Nanobody edits against a HicB family protein

The target is a HicB family protein, or possibly one domain of it: MKNVMTIGGHQAAIIYDPDLEMFRGEFVGLNGGADFYAADIAGLRQEGEQSLQVFLDECRRRGIEPRKHYSGRFVLRVAPGLHEAAALAAAARGESLNQWVSGILQEALEHAHAPA

The starting nanobody, numbered sequentially along its chain: QVQLVESGGGSVQAGGSLRLSCAASGRTDIIQSMAWFRQAPGKERENVAVIILRLDTTYYAESVKGRFTISRDNAKNTVYLQMNSLKPEDTAVYYCAARAYSSGFSFFDDLPGYWGQGTQVTVSS

Structure prediction before any mutation:
């Protein structure tokens, strides 16, 4: 299920915070963290716009690119037994471990559903 | 970057009232919300009340609903906690806290929350 709002051309994940009985928004893909809280959609847009503005202004002050760059490379650490089993599964399919894991990630994202 | 100073603590008899103040200074333009927490001896710190400054949206812990009110002064970076119908169970050190809009510019995702030094509230029977 996707709980995402678009605010100022950026996407924010929205999660209910039961300790505050409010919604928390957090922008994704930024070169840093920006979050906000509100009790309803109108408040989330208002606070999200302000949070984003504060973040972008600070990026300008520091000379930092606001969007996170994703190279497609990352390090995954797993238990040795899981590593061995994954390598075997990839080999059984005639794939590199990298190819097998990439396919699993793609399939998982397809099953996470796009919004209706 | 943000400094918080509490005041207004003290001793009062059960059923009485106290008003706590928290003055914020420094980079107050980035403050999204302010809160009161309290910690009684031998207990964990607990959230008492929160206010979203731009929205005036509030939250209260169940134990203080109807007795405590958080508010702010629009012209100043100050929040208040009005505590009415005080009980001995309200005895604690009360802390002001603030959360910034952006946890921002640590690429290590740590911008700690801002905390005051605490003010003692004692409610006697």
């Amino acid at each position: 299920m996707k709980n995402v709002m678009t605010i100022g051309g950026h996407q924010a994940a929205i999660i209910y915070d039961p300790d505050l009985e409010m919604f928390r928004g957090e922008f994704v893909g930024l070169n840093g963290g920006a979050d906000f809280y509100a009790a309803d959609i109108a408040g989330l847009r208002q606070e999200g716009e302000q949070s984003l503005q504060v973040f972008l202004d600070e990026c300008r002050r520091r000379g930092i690119e606001p969007r996170k760059h994703y190279s497609g490379r990352f390090v995954l650490r797993v238990a040795p037994g899981l590593h061995e089993a994954a390598a075997l599964a990839a080999a059984a399919r005639g794939e590199s471990l990298n190819q097998w894991v990439s396919g699993i990630l793609q399939e998982a994202l397809e099953h996470a559903h796009a919004p209706a | 970057q943000v400094q918080l100073v509490e005041s207004g603590g003290g001793s009062v008899q059960a059923g009485g009232s106290l008003r706590l103040s928290c003055a914020a200074s420094g980079r107050t333009d980035i403050i999204q919300s302010m809160a009161w927490f309290r910690q009684a001896p031998g207990k964990e710190r607990e959230n008492v009340a929160v206010i979203i400054l731009r929205l005036d949206t509030t939250y209260y812990a169940e134990s203080v609903k109807g007795r405590f009110t958080i508010s702010r002064d629009n012209a100043k970076n100050t929040v208040y906690l009005q505590m009415n119908s005080l009980k001995p169970e309200d005895t604690a050190v009360y802390y002001c806290a603030a959360r910034a809009y952006s946890s921002g510019f640590s690429f290590f995702d740590d911008l700690p929350g801002y905390w005051g030094q605490g003010t003692q509230v004692t409610v006697s029977s």

All structures and outcomes here are computed rather than measured, with each edit's effect inferred from a predicted complex.

What happens when the nanobody's valine 50 goes to threonine, isoleucine 52 to tyrosine, arginine 99 to tyrosine and tyrosine 101 to valine? The step is predicted to be very harmful, and the variant cannot be placed reliably. In the starting design, Arg99 in CDR3 forms a salt bridge with the target's Asp35, while Tyr101 lies along a target helix and hydrogen-bonds to its Glu47. Neither replacement can reproduce those bonds, which may contribute.

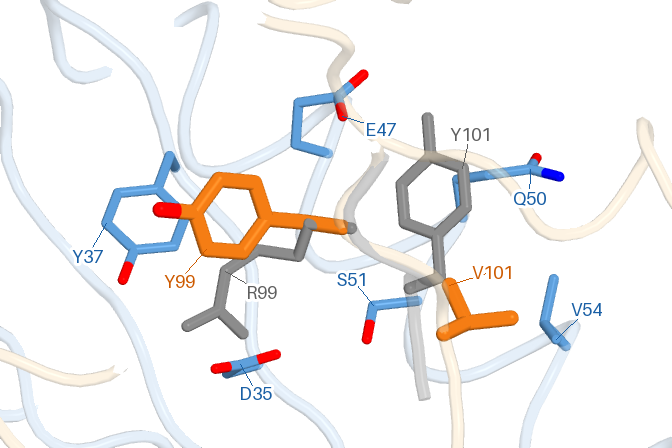
Tyrosine 101 to valine and arginine 99 to tyrosine, laid onto the earlier pose near the target's Asp35 and Glu47, with old side chains gray, new ones orange and target residues blue. Each close-up shows one of several predicted models, with close polar atoms joined by dashes; the text counts only contacts that most of the models share.

How about isoleucine 52 to valine, tyrosine 59 to glutamine, serine 103 to threonine and phenylalanine 105 to tyrosine? These are computed to be strongly unfavorable. Val52 keeps its neighbors, but Gln59 in CDR2 shifts a hydrogen bond from the backbone of the target's Asp19 to that of Glu21. Position 103 loses its backbone pairing with the target's Gly33, and 105 leaves the target's Phe55, suggesting a less well seated CDR3.

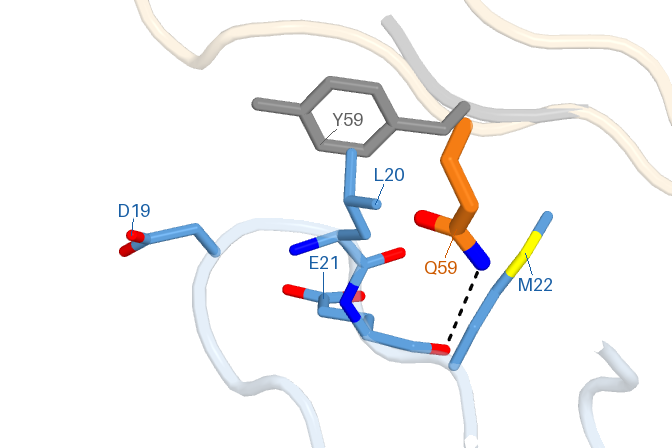
Tyrosine 59 to glutamine, with target residues Asp19, Leu20, Glu21 and Met22.

What follows from isoleucine 30 to valine, arginine 54 to lysine, serine 102 to phenylalanine and phenylalanine 105 to aspartate? The set is predicted to be harmful, and the nanobody docks differently. Phe102 takes over the patch around the target's Phe55, while Asp105 finds no lasting partner. Lys54 trades a salt bridge with the target's Glu47 for one with Glu58, close to the target's like-charged Arg61.

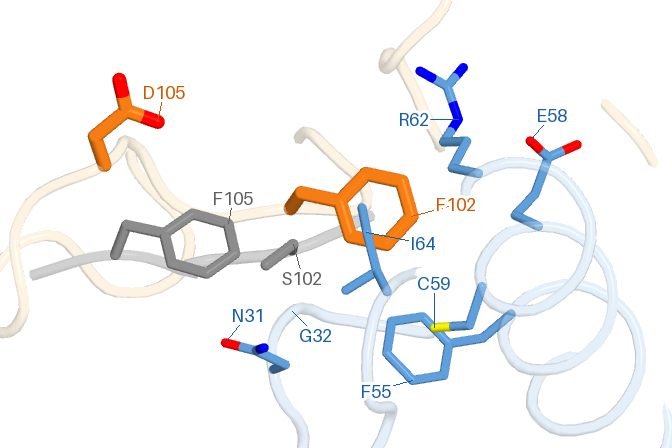
Serine 102 to phenylalanine and phenylalanine 105 to aspartate near the target's Phe55 and Glu58, with the old binder laid onto the new pose.

What if CDR2 takes leucine 55 to aspartate, threonine 57 to valine and tyrosine 59 to alanine? The result is computed to be highly unfavorable, with no dependable docking. Leu55 rests against the target's Ala38, Gly43 and Glu47, where aspartate would probably meet repulsion. Alanine also lacks the ring with which Tyr59 covers the target's Leu20.

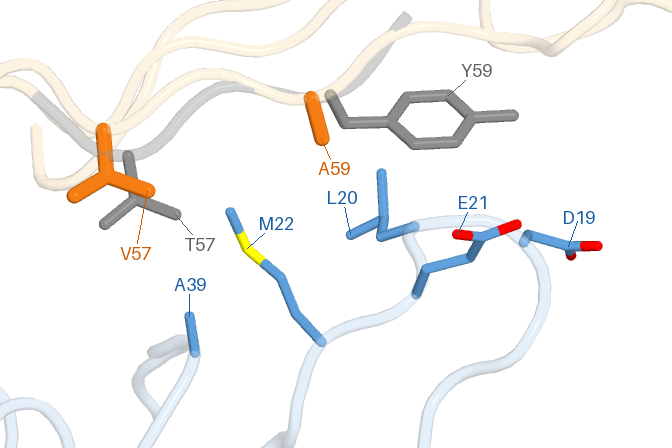
Tyrosine 59 to alanine and threonine 57 to valine, with the target's Asp19 through Met22 and Ala39.

How does the design respond to isoleucine 30 to proline, isoleucine 52 to methionine, arginine 99 to tyrosine and serine 102 to asparagine? Together they are predicted to be very harmful, leaving the placement uncertain. Position 99 again loses the charge that pairs with the target's Asp35, and a flexible chain replaces Ile52 against the target's Met22. Either could matter, but neither is tested alone.

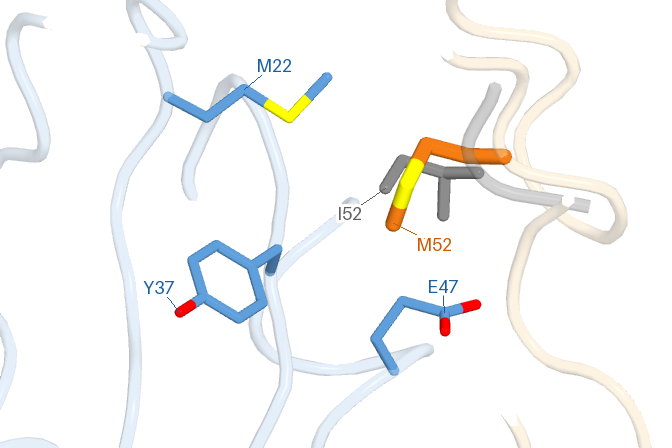
Isoleucine 52 to methionine, with the target's Met22, Tyr37 and Glu47.

What comes of isoleucine 52 to serine, tyrosine 59 to asparagine and glycine 104 to isoleucine? This step is computed to be strongly unfavorable, and no trustworthy complex emerges. Small polar residues offer less cover for the target's hydrophobic Met22 and Leu20. Isoleucine may also restrict the backbone where Gly104 pairs with the target's Gly33.

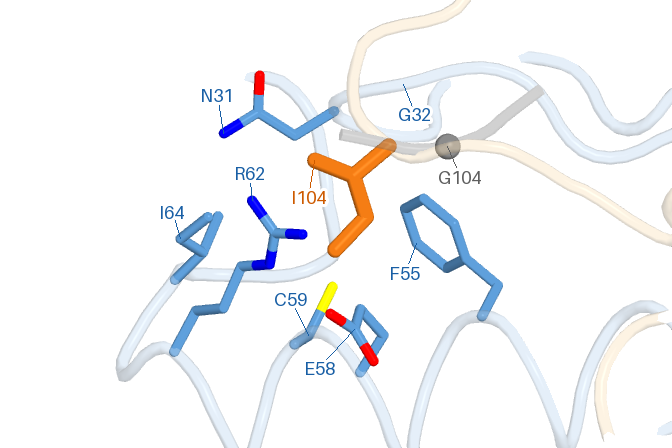
Glycine 104 to isoleucine, with target residues including Asn31, Gly32 and Phe55.

What if CDR3 takes serine 102 to glycine, glycine 104 to serine and phenylalanine 105 to glycine? The combination is predicted to be helpful and becomes the running best. Position 105 gives up its aromatic contact with the target's Phe55, and its backbone instead bonds to the target's Arg24 and Asp35. Gly102 bonds to the target's Ser51, and Ser104 sits against its Gly33. The backbones of the unedited Ser103 and Phe107 gain bonds to the target's Asp35 and Tyr37, respectively. The glycines probably let the loop settle along this target strand, though the edits share the credit.

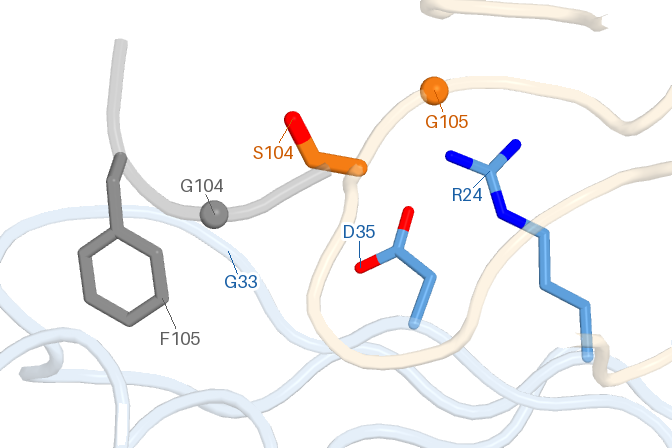
Phenylalanine 105 to glycine and glycine 104 to serine beside the target's Arg24, Gly33 and Asp35, with the old binder laid onto the new pose.

From there, what do glutamine 32 to valine, leucine 55 to serine and serine 103 to lysine do? They are computed to be highly unfavorable, and the docking becomes unreliable. Gln32 in CDR1 only grazes the target, so the likelier causes are the loss of Leu55's bulk beside the target's Ala38 and a long side chain where Ser103 pairs with the target's strand.

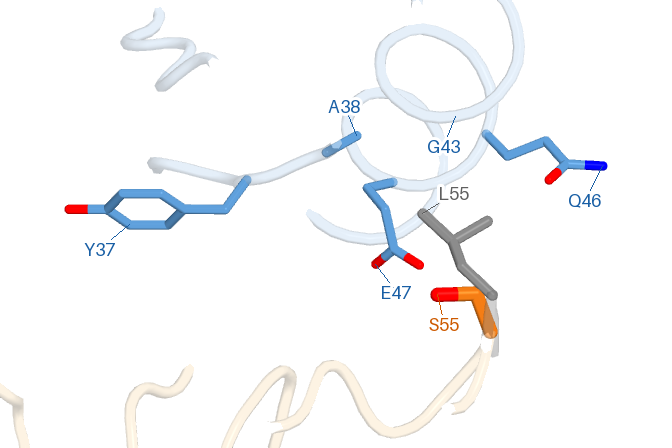
Leucine 55 to serine, with target residues including Ala38, Gly43 and Glu47.

And arginine 27 to tryptophan, isoleucine 52 to glutamate and serine 103 to leucine? The prediction is that these are very harmful, with no settled placement. Removing Arg27 from beside the target's Arg61 should ease repulsion, but Glu52 would put a negative charge against the target's Met22 and near its Glu47. Leu103 may also crowd the strand pairing.

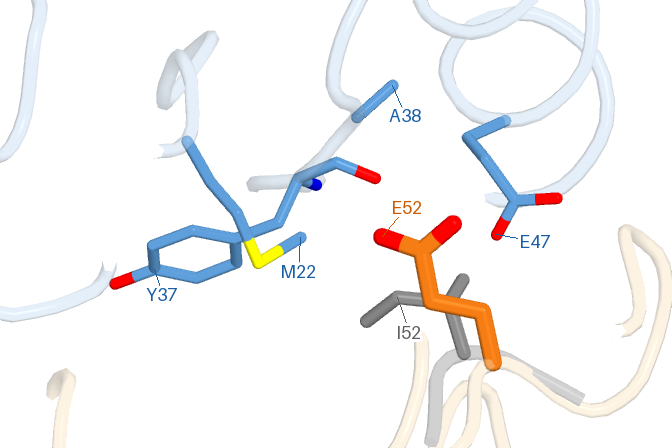
Isoleucine 52 to glutamate, with the target's Met22, Tyr37, Ala38 and Glu47.

What is the effect of threonine 57 to valine, threonine 58 to phenylalanine and phenylalanine 108 to tryptophan? The step is predicted to be harmless but no improvement, so the running best stays. Val57, similar in shape to threonine, keeps the target's Met22 and reaches its Ala39. Position 58 remains marginal, and Trp108 only brushes the target's Leu20, which Phe108 contacts more fully.

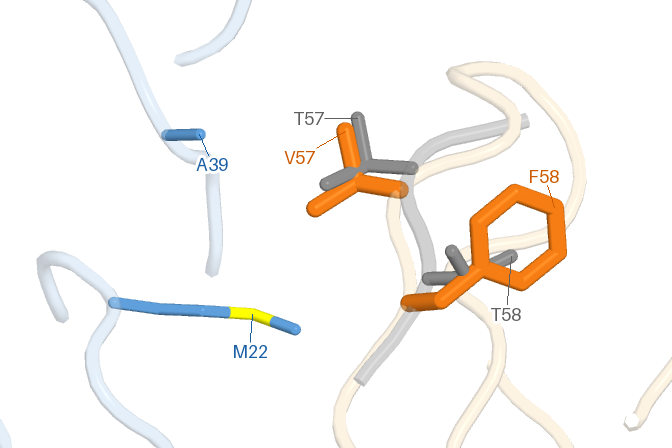
Threonine 57 to valine and threonine 58 to phenylalanine, with the target's Met22 and Ala39.

What about arginine 99 to lysine, phenylalanine 107 to leucine, phenylalanine 108 to lysine and aspartate 110 to methionine? These CDR3 edits are computed to be favorable, and all are carried into the running best. Lys99 forms a salt bridge with the target's Asp35, which Arg99 by now scarcely reaches. Leu107 keeps its backbone bond to the target's Tyr37 and also nestles against that residue. Lys108 still lies against the target's Leu20 while bridging to Asp17 and Asp19, so lysine's hydrocarbon stem and charged tip both seem to suit this spot. Position 110 has no lasting contact before or after, and no edit's share is isolated.

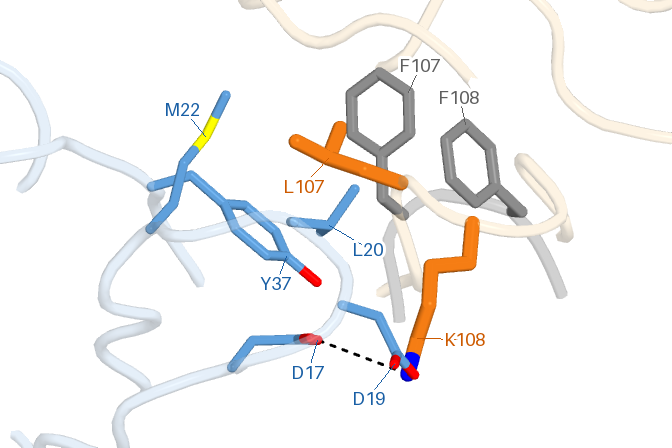
Phenylalanine 107 to leucine and phenylalanine 108 to lysine, with target residues including Asp17, Asp19, Leu20 and Tyr37.

How do arginine 27 to proline, aspartate 29 to asparagine, serine 106 to aspartate and leucine 107 to valine fare? They are predicted to be harmful. Val107 keeps leucine's partners and the edited CDR1 positions lie clear of the target, but Asp106 sits near the target's Asp17. That repulsion may explain why Ser104 and Gly105 lose their bonds to the target's Ala34 and Tyr37.

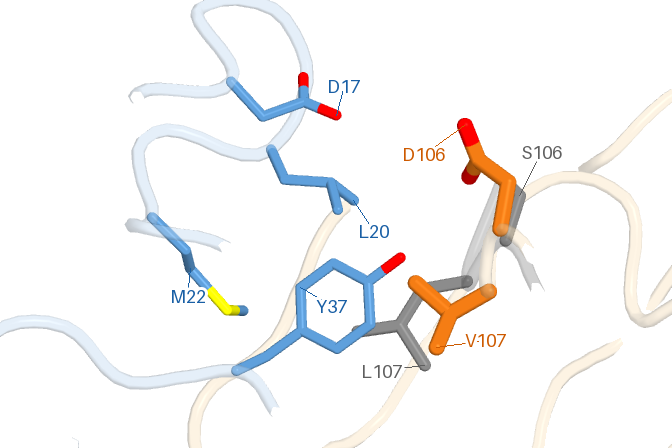
Leucine 107 to valine and serine 106 to aspartate, with the target's Asp17, Leu20, Met22 and Tyr37.

What results from glutamine 32 to phenylalanine, isoleucine 52 to leucine, leucine 55 to glycine and glycine 105 to leucine? This set is computed to be strongly unfavorable. Leu52 keeps the target's Met22 and Phe32 meets its Tyr37, but positions 55 and 105 both lose hold. Leu107 also loses its backbone bond, suggesting that bulk at 105 lifts the loop off the target's strand.

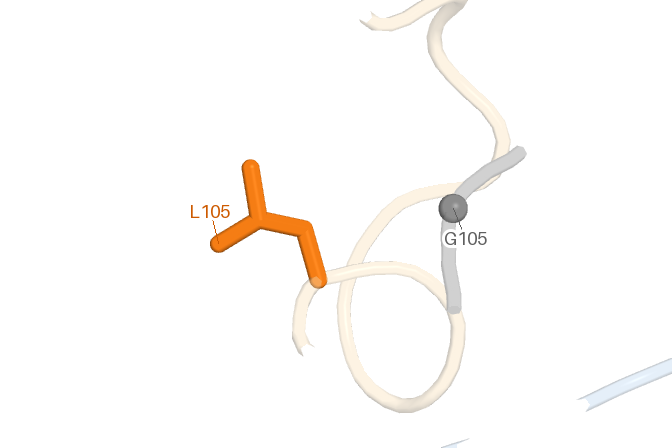
Glycine 105 to leucine, with the old binder laid onto the new pose and no target residue close enough to draw.

What happens with isoleucine 52 to leucine, leucine 53 to tryptophan and serine 103 to threonine? The step is computed to be neutral and is not carried forward. Leu52 touches the target's Tyr37 as well as Met22, and position 53 stays out of contact. Thr103 drops the backbone pairing with the target's Gly33 but keeps that with Asp35, which appears sufficient.

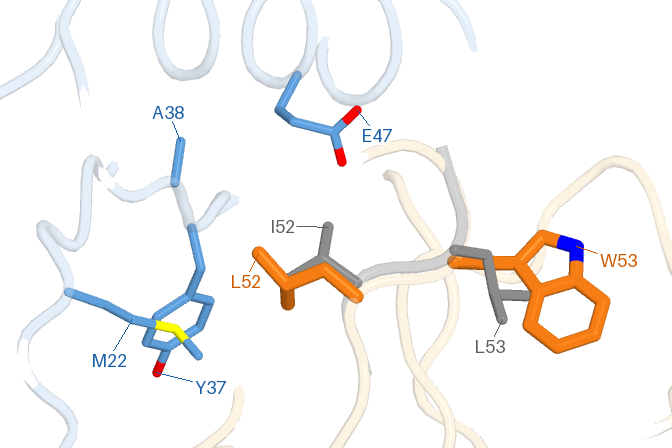
Isoleucine 52 to leucine and leucine 53 to tryptophan, with the target's Met22, Tyr37, Ala38 and Glu47.

What if aspartate 29 goes to tyrosine, tyrosine 101 to proline, serine 103 to glycine and leucine 107 to methionine? The outcome is predicted to be very harmful, and the nanobody shifts. Pro101 cannot bond to the target's Glu47, Gly103 loses its strand pairing, and Met107 leaves the target's Leu20 and Tyr37. A new bond from Tyr29 to the target's Glu58 apparently cannot replace these anchors.

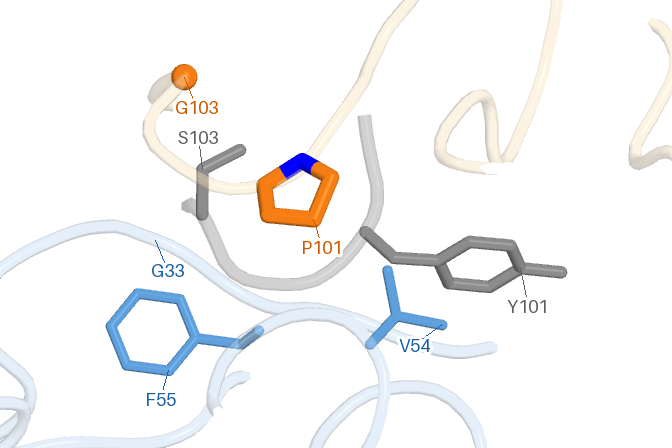
Tyrosine 101 to proline and serine 103 to glycine near the target's Gly33, Val54 and Phe55, with the old binder laid onto the new pose.

How about glutamine 32 to threonine, leucine 55 to isoleucine, glycine 102 to glutamate and leucine 107 to valine? These are computed to be highly unfavorable, with the nanobody displaced. Ile55 moves from the target's Ala38 and Gly43 to its Met22 and Tyr37, and Val107 loses its backbone bond. Position 102 leaves the target's Ser51 for Gly33, perhaps because glutamate cannot approach the helix as closely as glycine.

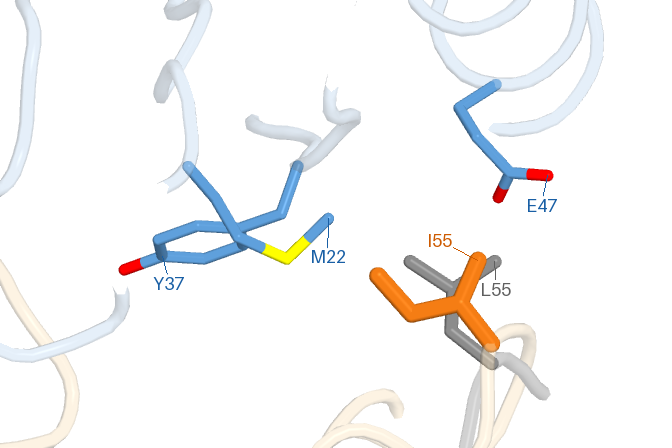
Leucine 55 to isoleucine beside the target's Met22, Tyr37 and Glu47, with the old binder laid onto the new pose.

What do glutamine 32 to arginine, tyrosine 59 to leucine, tyrosine 101 to phenylalanine and serine 103 to aspartate bring? They are predicted to be very harmful, and the docking slides. Phe101, lacking the hydroxyl, leaves the target's Glu47 for its Phe55, while Arg32 bonds to the target's Gln50 and Ser51. Leu59 keeps the target's Leu20, but Asp103 loses the strand pairing, possibly repelled by the target's Asp35.

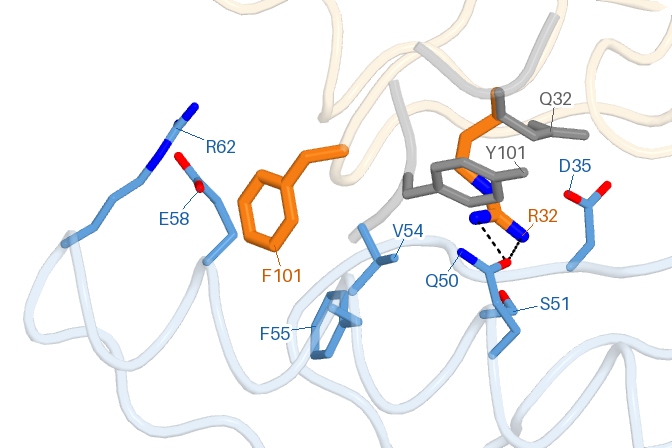
Tyrosine 101 to phenylalanine and glutamine 32 to arginine near the target's Gln50, Ser51 and Phe55, with the old binder laid onto the new pose.

What happens when isoleucine 52 to leucine, leucine 53 to tryptophan and serine 103 to threonine are joined by glycine 105 to alanine? The step is predicted to be harmless, without gain, and the running best stands. The repeated edits behave as before, so alanine itself seems tolerated. Ala105 loses the backbone bond to the target's Tyr37 but keeps the one to Asp35, suggesting room for a methyl group.

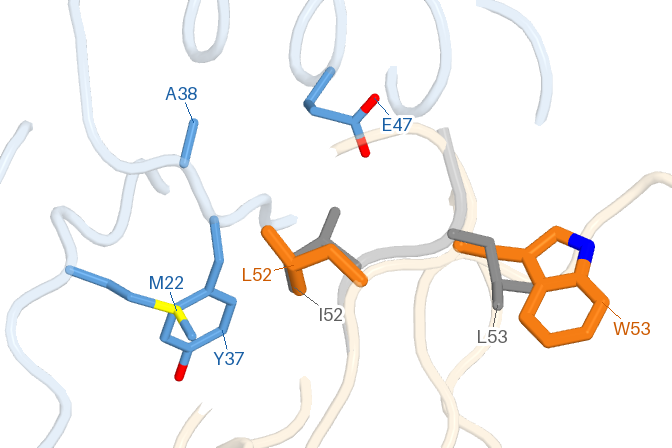
Isoleucine 52 to leucine and leucine 53 to tryptophan in the Ala105 variant, with the target's Met22, Tyr37, Ala38 and Glu47.

The best design overall carries Lys99, Gly102, Ser104, Gly105, Leu107, Lys108 and Met110, all in CDR3. It is computed to be far more favorable than the start, with a confidently predicted interface: QVQLVESGGGSVQAGGSLRLSCAASGRTDIIQSMAWFRQAPGKERENVAVIILRLDTTYYAESVKGRFTISRDNAKNTVYLQMNSLKPEDTAVYYCAAKAYGSSGSLKDMLPGYWGQGTQVTVSS

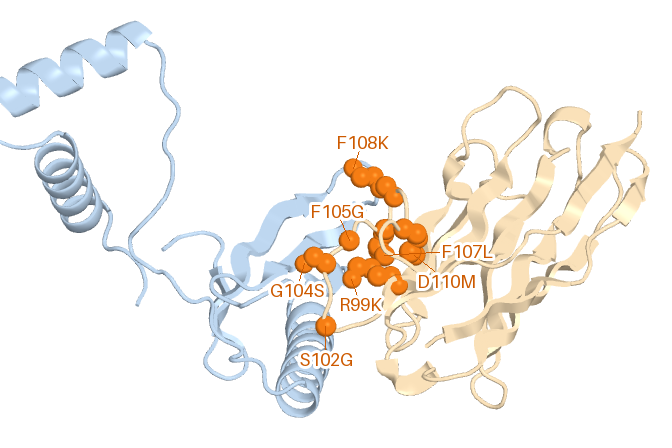
The whole final complex, with the target pale blue, the binder pale orange and side chains that differ from the start as orange spheres.

What, then, does this target want? The predictions favor a CDR3 whose backbone bonds along the target from Gly33 to Tyr37, using small residues: glycine at 102, serine or threonine at 103, serine at 104, and glycine or alanine at 105. They favor lysines at 99 and 108, facing the target's Asp35 and its Asp17 and Asp19, and Tyr101 against the helix bearing Glu47. Hydrophobic contact comes from isoleucine or leucine at 52 against the target's Met22, Leu55 against its Ala38 and Gly43, and Tyr59 and Leu107 against its Leu20.

Since the edits come in groups, the cautions are inferences. The predictions argue against acidic residues near the target's carboxylates, bulky side chains at 102 through 105 once the loop lies along the strand, and replacing Leu55 or Tyr101.